# Nanobody variants against a YafQ family toxin

The target is a bacterial YafQ family toxin of a type II toxin-antitoxin system.

Target sequence: MRKVKSGSQFRKDLKRYKNDTTKLEKLYDIVGFLERCEDIPKEFKPHMLSGNYAGHMECHVENDFLLIWIDDEVVKLVRLGSHSELFGKKKKR

Starting nanobody, numbered sequentially along the chain: EVQLVESGGGVVQPGGSLRLSCAASGFVFEIAYMEWVRQAPGKGPEWVSSISGNSGKILYADSVKGRFTISRDNSKNTLYLQMNSLRPEDTALYYCARGPPRKRRGGILGIDYSSQGTLVTVSS

Backbone model:
């Protein structure tokens, strides 16, 4: 098993979902795969990001509920949210 | 690594109260399902209670319902068990555990055990 840490922005993102038990349970399941060094199932569409998030991984916890993390010896959870929350205001880069 | 350290056990007379605490580190506590489990001398482990990360889903074993209250403080990475109206049959080693999201009461399901527990003895 490997350590999983949460960044400050991830913790702020998480507060928006504090009352959504279903999303939080799914998130917990995904983080479990990462902690155990197991592949995230294909239906969650894990993939590497580019641009501003080069070197980061993403998956779809739900169709419009995304987790972004850095996949290293220690997993760092970076962002959590909808496409628009994470990318919608994004200037081109 | 996951670390769970329980405290608050002791000797108490029937009808008394105790509050157990469990300090957690090494994982993202605020999203984890946390549980209390007890093991009486010479018996197997018995699930007591569980609480979801946001405290929105709480379950109790029938044997403790109405007497025990599980809670958590995510800002302190701490899980609690308030035990009231204690009975001799509550005598056990109590430990906290991290487990999968619990959909039903009863049973021990895929729990990580990390600690030695804290002893609660209820006797006159």
């Amino acid at each position: 098993m490997r350590k999983v840490k949460s960044g400050s922005q991830f913790r702020k993102d998480l507060k928006r979902y504090k009352n959504d038990t279903t999303k939080l349970e799914k998130l917990y399941d995904i983080v479990g795969f990462l902690e155990r060094c197991e592949d995230i199932p294909k239906e969650f569409k894990p993939h590497m990001l580019s641009g501003n998030y080069a070197g980061h991984m993403e998956c779809h916890v739900e169709n419009d509920f995304l987790l972004i993390w850095i996949d290293d010896e220690v997993v760092k959870l970076v962002r959590l949210g909808s496409h628009s929350e994470l990318f919608g205001k994004k200037k081109k880069r | 690594e996951v670390q769970l350290v329980e405290s608050g056990g002791g000797v108490v007379q029937p009808g008394g109260s105790l509050r157990l605490s469990c300090a957690a580190s090494g994982f993202v506590f605020e999203i984890a399902y946390m549980e209390w489990v007890r093991q009486a001398p010479g018996k197997g482990p018995e699930w007591v209670s569980s609480i979801s990360g946001n405290s929105g889903k709480i379950l109790y074993a029938d044997s403790v319902k109405g007497r025990f209250t599980i809670s958590r403080d995510n800002s302190k990475n701490t899980l609690y068990l308030q035990m009231n109206s204690l009975r001799p049959e509550d005598t056990a080693l109590y430990y906290c555990a991290r487990g999968p999201p619990r959909k039903r009461r009863g049973g021990i399901l895929g729990i990580d055990y990390s600690s030695q527990g804290t002893l609660v003895t209820v006797s006159s």

All structures and outcomes are computed rather than measured, with each effect reflecting how a structure prediction model scores the interface.

## 1. How does N54D compare with the starting design?

N54D ranks about the same, so the starting design remains the current lead. The binder's Asn54 hydrogen-bonds to target Thr21 and the backbone of Lys18, and rests against Leu24. Aspartate keeps the Thr21 and Leu24 contacts but loses the backbone bond, probably because its side chain cannot donate a hydrogen. That bond appears dispensable.

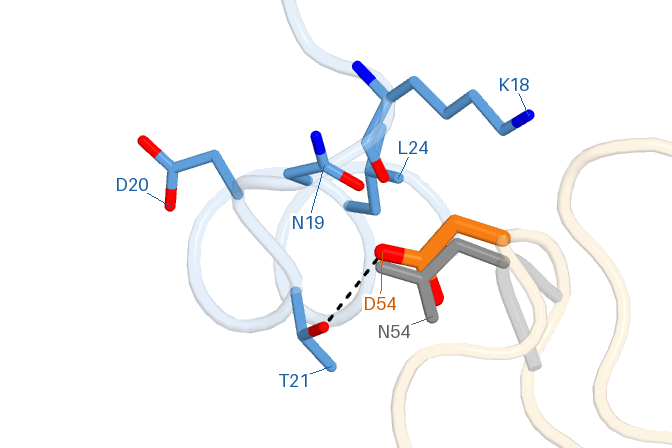
N54D near target Lys18, Thr21 and Leu24, with the old side chain in gray, the new one in orange and target residues in blue. The close-ups each come from a single predicted structure, whose polar contacts are dashed; the text follows the consensus of the predictions, so the two can differ.

## 2. What do V28I, Y33L and K103R do together?

This mutant ranks far better and becomes the current lead. Binder residue 28 shifts from target Val4 to Leu77. Leu33 keeps the tyrosine's contact with target Tyr28 but gives up its packing and hydrogen bond with Glu25. Where Lys103 has no consistent partner, Arg103 lies against target Asp29, Phe33 and Phe44 and forms a salt bridge with Glu43. Arginine's flat, charged tip suits such an aromatic and acidic patch, but this comparison cannot divide the credit among the changes.

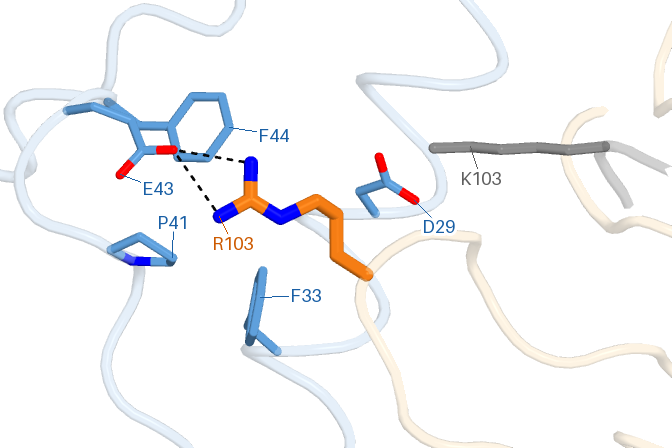
K103R beside target Asp29, Phe33, Glu43 and Phe44, with the old binder overlaid on the new pose.

## 3. What is the effect of R102G?

R102G leaves predicted binding essentially unchanged and is not kept. The binder loses the salt bridge from Arg102 to target Asp29, while the backbone hydrogen bond to that residue survives. Binder Pro101 also gains contact with target Gly32. The arginine side chain seems to add little here.

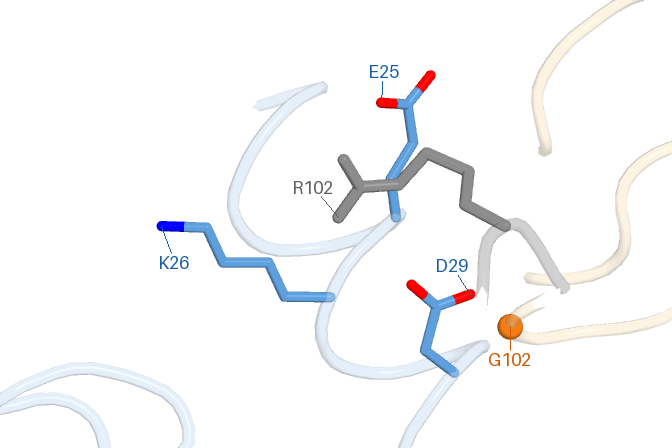
R102G alongside target Glu25, Lys26 and Asp29.

## 4. Where does P100I rank?

P100I ranks better and is carried forward. The binder's Pro100 only grazes target Tyr28, and isoleucine makes no lasting contact at all. Nearby, the salt bridge to target Asp29 passes from binder Arg102 to Arg103. Direct contacts do not explain the gain, though removing proline's backbone constraint may let the loop settle differently.

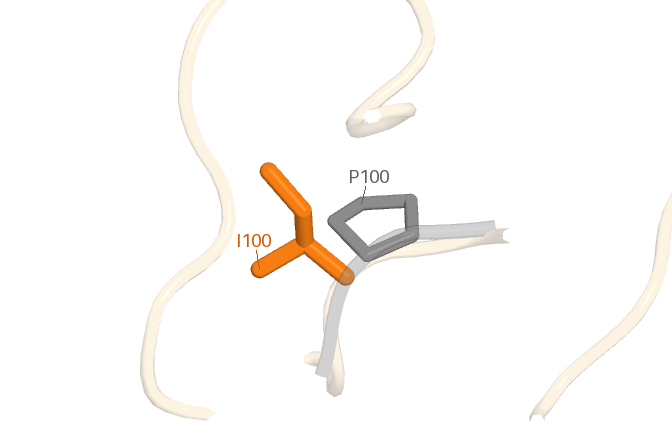
P100I, with no target residue near enough to be drawn.

## 5. How does G56K affect predicted binding?

G56K is predicted to weaken binding, so glycine stays. Binder Gly56 brushes target Thr21, whereas lysine reaches Asn19, and its binder neighbor Lys57 settles against Thr21. Meanwhile, binder Leu33 loses contact with target Tyr28, and Arg103 loses its salt bridge to target Asp29. A side chain at position 56 may disturb a loop shape that depends on glycine.

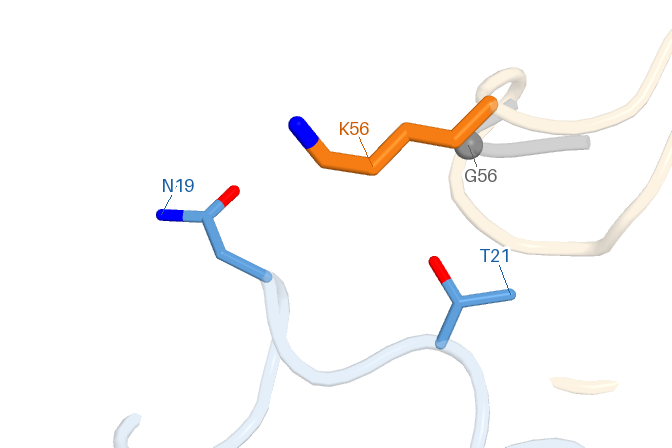
G56K next to target Asn19 and Thr21.

## 6. What happens with S52R?

By the score, S52R is far inferior to the current lead. The binder's Ser52 makes only glancing contact with target Thr21 and Glu25, while arginine presses against Glu25 and forms a salt bridge with it. Binder Arg104 is also no longer close to the similarly charged target Arg36. These differences look favorable and do not explain the result. Perhaps arginine is too bulky for this site.

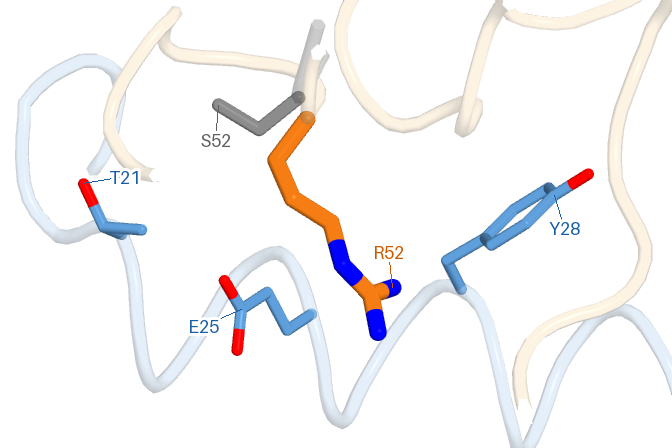
S52R with target Thr21, Glu25 and Tyr28.

## 7. How does L33Y fare?

L33Y, which restores the starting residue, ranks worse, and leucine is retained. Both side chains lie against target Tyr28, but tyrosine does not recover the hydrogen bond to target Glu25 that it makes in the starting design. The contacts give no clear cause, although the smaller leucine may fit more comfortably beside the target's ring.

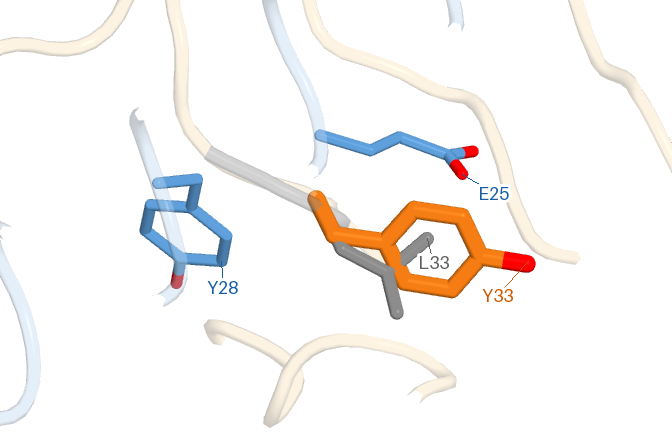
L33Y near target Glu25 and Tyr28.

## 8. What does F27N do to the ranking?

F27N ranks far worse and is set aside. Binder Phe27 has no regular contact with the target, whereas asparagine touches target Val4 and Lys5 and hydrogen-bonds to the Val4 backbone. Other contacts shift too: binder Ile28 meets target Val4 and Val31, Arg98 hydrogen-bonds to target Tyr28, and Arg103 loses its bridge to target Asp29. Phenylalanine probably supports the binder's own loop, so the added contacts may reflect a distorted fit.

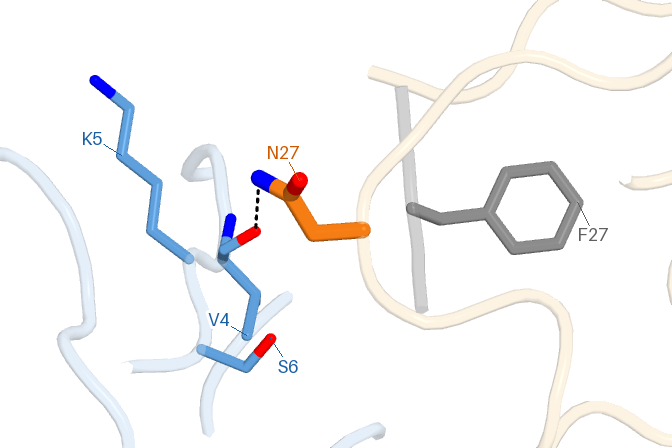
F27N beside target Val4, Lys5 and Ser6, with the old binder superimposed on the new pose.

## 9. How does Y113K compare with the current lead?

Y113K comes out roughly level, and the current lead keeps its tyrosine. Binder Tyr113 leans on target Met1, while lysine finds no stable partner. Binder Arg102 also replaces Arg103 in the salt bridge with target Asp29. The contact with the end of the target chain appears to matter little.

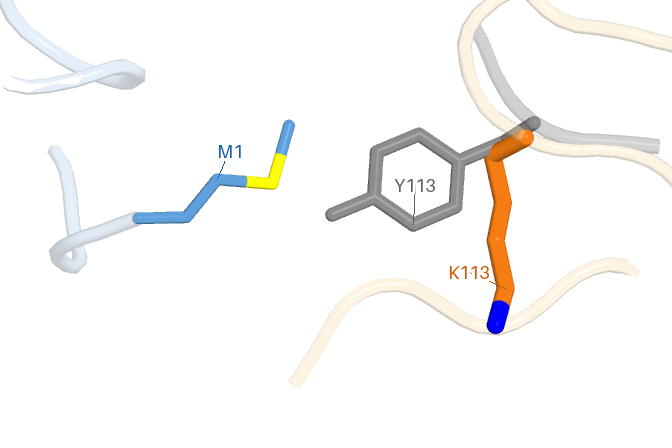
Y113K and target Met1.

## 10. What is the combined effect of I31L, K57N and G99V?

The mutant is predicted to bind worse, and none of its changes is kept. Binder Ile31 nestles among target Leu14, Leu27, Tyr28 and Val31, but leucine reaches only Leu14 and Leu27. Asn57 gains a hydrogen bond to target Glu25, which lysine merely skims, and Val99 preserves glycine's backbone bond to target Tyr28. Binder Arg103 loses its Asp29 bridge and sits near the target's positive Arg36. Reduced packing at position 31 is a plausible cause, but it is not tested alone.

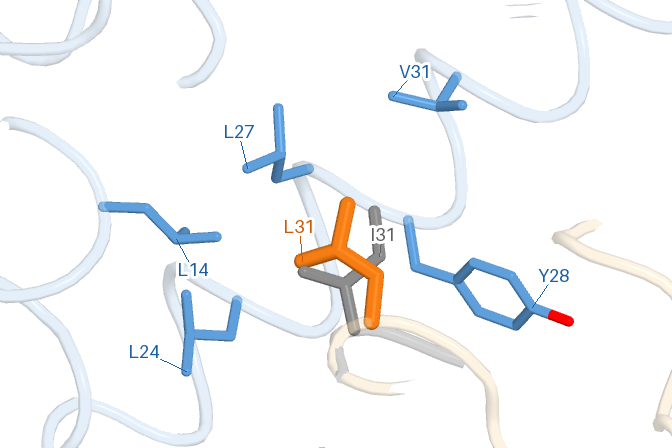
I31L among target Leu14, Leu24, Leu27, Tyr28 and Val31.

## 11. Where does G56A stand?

G56A is inferior by the score, leaving the current lead in place. Like glycine, alanine hardly reaches target Thr21, and the only contact gained is between binder Ile28 and target Leu77. Neither observation explains the drop. Since lysine also ranks worse here, the loop probably favors a backbone conformation that glycine adopts most easily.

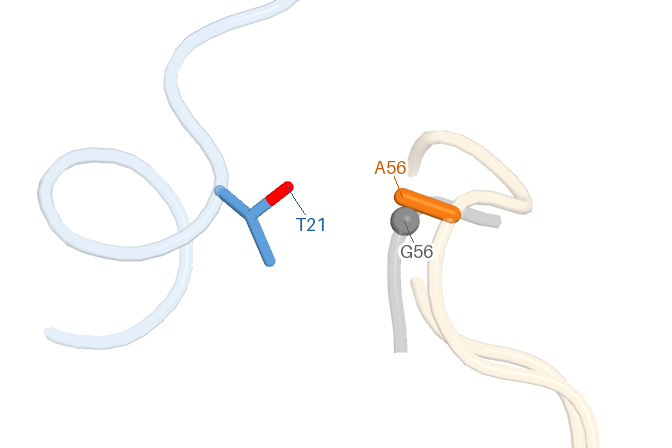
G56A next to target Thr21.

## 12. What follows from A32S?

A32S is predicted to weaken binding, so alanine remains. Either residue sits against target Tyr28, but with serine, binder Arg103 loses its salt bridge to target Asp29. A hydroxyl is costly to shield from water without a bonding partner, which may make alanine's methyl group the better neighbor for the ring.

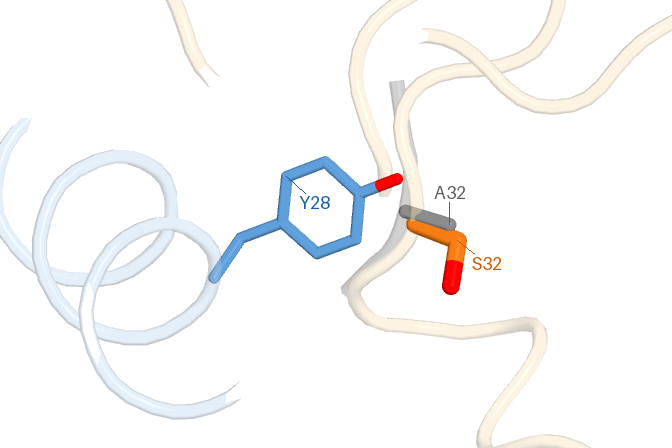
A32S beside target Tyr28.

## 13. How does R103I rank?

R103I ranks worse, and arginine stays. In the current lead, binder Arg103 forms a salt bridge with target Asp29. Isoleucine lies against target Asp29, Phe33 and Phe44 but cannot pair with a charge. This suggests that nonpolar packing alone is a poorer match for this partly acidic surface.

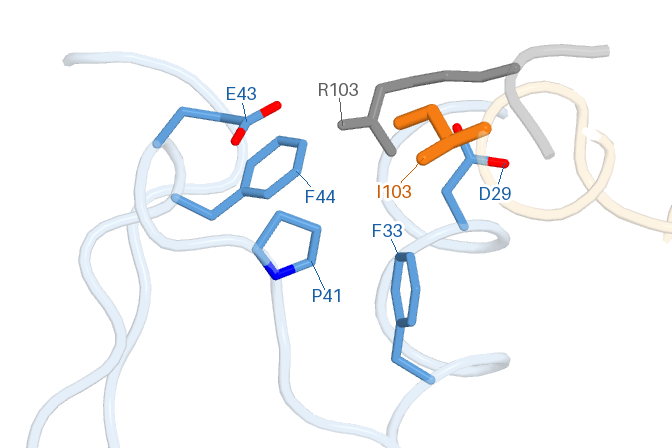
R103I with target Asp29, Phe33, Glu43 and Phe44.

## 14. What is predicted for A32Y?

A32Y is predicted to bind far worse and is dropped. Binder Ala32 fits against target Tyr28, but the mutant cannot be placed reliably on the target, so its contacts are unknown. Tyrosine is probably too large for the space. Together with the serine result, this points to a preference for a small, nonpolar side chain.

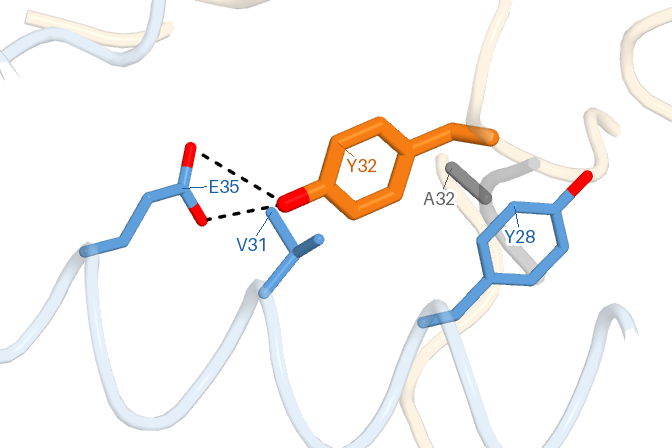
A32Y with target Tyr28, Val31 and Glu35.

## 15. How do I31L, N54V and G99D fare together?

The combination is far inferior by the score and is not adopted. In the current lead, Ile31 fills the target's hydrophobic patch, Asn54 hydrogen-bonds to target Lys18 and Thr21, and the Gly99 backbone bonds to target Tyr28. The mutant's position is too uncertain to assign contacts. Valine cannot make asparagine's side-chain bonds, and aspartate adds bulk and charge, but no single change can be blamed.

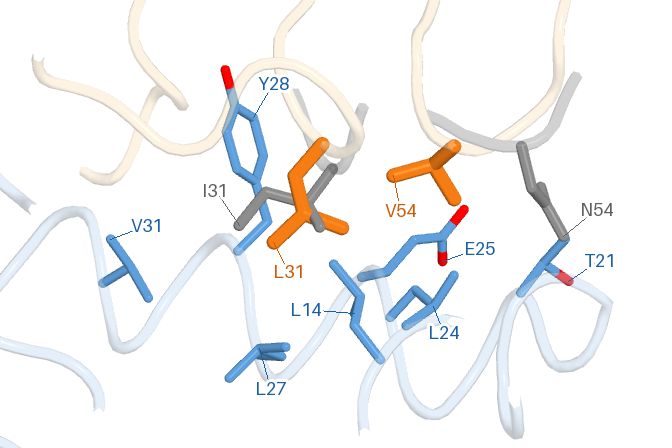
I31L and N54V with target residues including Leu14, Thr21, Leu24 and Tyr28.

## 16. What effect does K57R have?

K57R is predicted to strengthen binding, and this mutant becomes the current lead. Binder Lys57 only skims target Thr21 and Glu25, whereas arginine rests against Glu25 and forms a salt bridge with it. Binder Ser52 also closes in on that glutamate. Arginine's broad guanidinium group may engage the acid more readily than lysine does. S52R pairs with the same glutamate yet ranks far worse, so the placement of the arginine seems to matter.

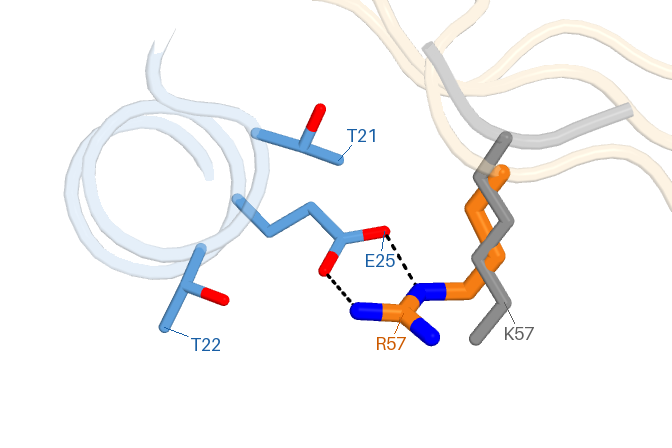
K57R near target Thr21, Thr22 and Glu25.

## 17. What happens when I31V, L33I and G99I are combined?

This mutant ranks far worse, so the current lead stands. Binder Ile31, Leu33 and Gly99 all contact target Tyr28, the glycine through its backbone. With the changes, the prediction yields no dependable arrangement of the complex. Shortening one side chain, moving the branch of another and adding bulk at the glycine may together spoil the fit around the ring, though their separate effects are unknown.

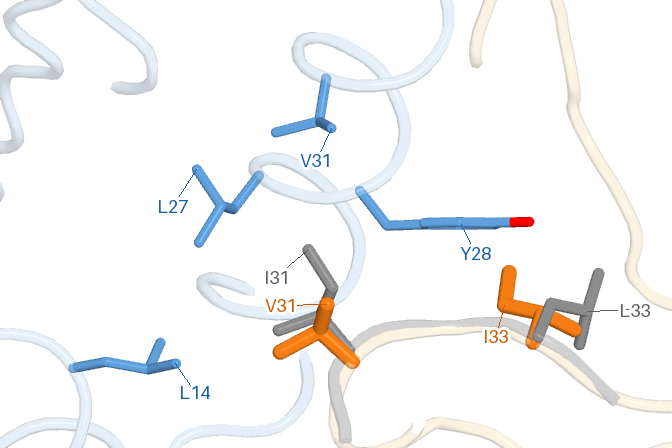
I31V and L33I with target Leu14, Leu27, Tyr28 and Val31, the mutant overlaid on the earlier design's pose.

## 18. Where does a mutant with E30I, L33Y and R57K rank?

It is far inferior by the score and is not kept. Binder residue 30 still touches target Leu14, and residue 33 still meets target Tyr28. In this mutant, Lys57 even retains arginine's packing and salt bridge with target Glu25, although binder Ser52 loses its contact there. Such similar contacts do little to explain a large drop. The single changes favor leucine at 33 and arginine at 57, so both reversions probably contribute, while the role of E30I is unresolved.

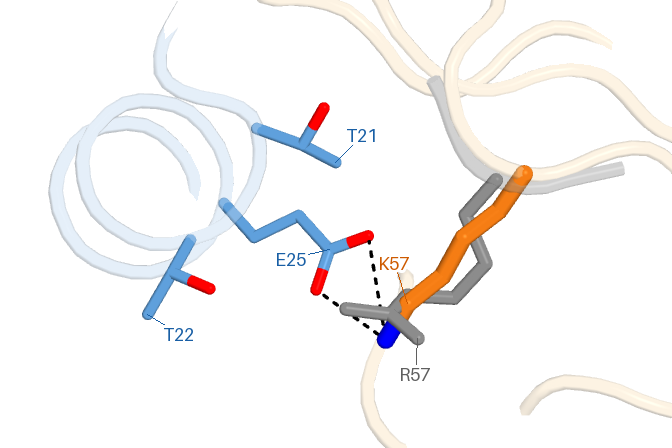
R57K alongside target Thr21, Thr22 and Glu25.

## The overall best design

The best design is mutant 16, which carries V28I, Y33L, K57R, P100I and K103R. It ranks far better than the start, and its interface is predicted with confidence.

Final sequence: EVQLVESGGGVVQPGGSLRLSCAASGFIFEIALMEWVRQAPGKGPEWVSSISGNSGRILYADSVKGRFTISRDNSKNTLYLQMNSLRPEDTALYYCARGIPRRRRGGILGIDYSSQGTLVTVSS

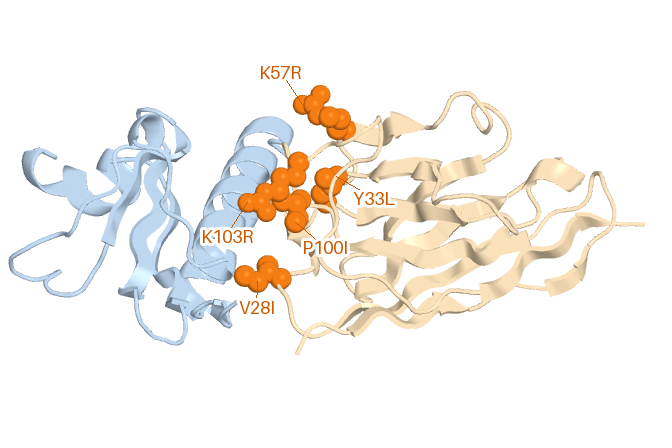
The whole final complex, with the target in pale blue, the binder in pale orange and the side chains that differ from the start as orange spheres.

## What this target wants from a binder

The predictions favor a close, largely nonpolar fit around the target helix bearing Tyr28. Binder Ile31 spans target Leu14, Leu27, Tyr28 and Val31, while binder Ala32, Leu33 and Pro101 gather around that tyrosine and the Gly99 backbone hydrogen-bonds to it. Position 32 does best small and nonpolar, and leucine is preferred to tyrosine at 33. Keeping Ile31 and Gly99 is the cautious choice, although they are only ever changed in combination.

Around this core, the predictions favor well-placed arginines facing the target's acids. Binder Arg57 pairs with Glu25, and the unvaried Arg98 with Glu35. Arginine also outranks isoleucine at binder position 103, although its partners vary and it is not among the final model's main contacts. Binder Asn54 supplies a hydrogen bond to target Thr21, as aspartate can, while the side chains at binder positions 102 and 113 seem to matter little.

Binder Phe27, Gly56 and Ile100 are favored despite little direct contact, probably because they shape the loops. The predictions argue against bulk or a hydroxyl at 32, arginine at 52, a side chain at 56 and trading Phe27 for a small polar residue, even where such a change adds contacts with the target.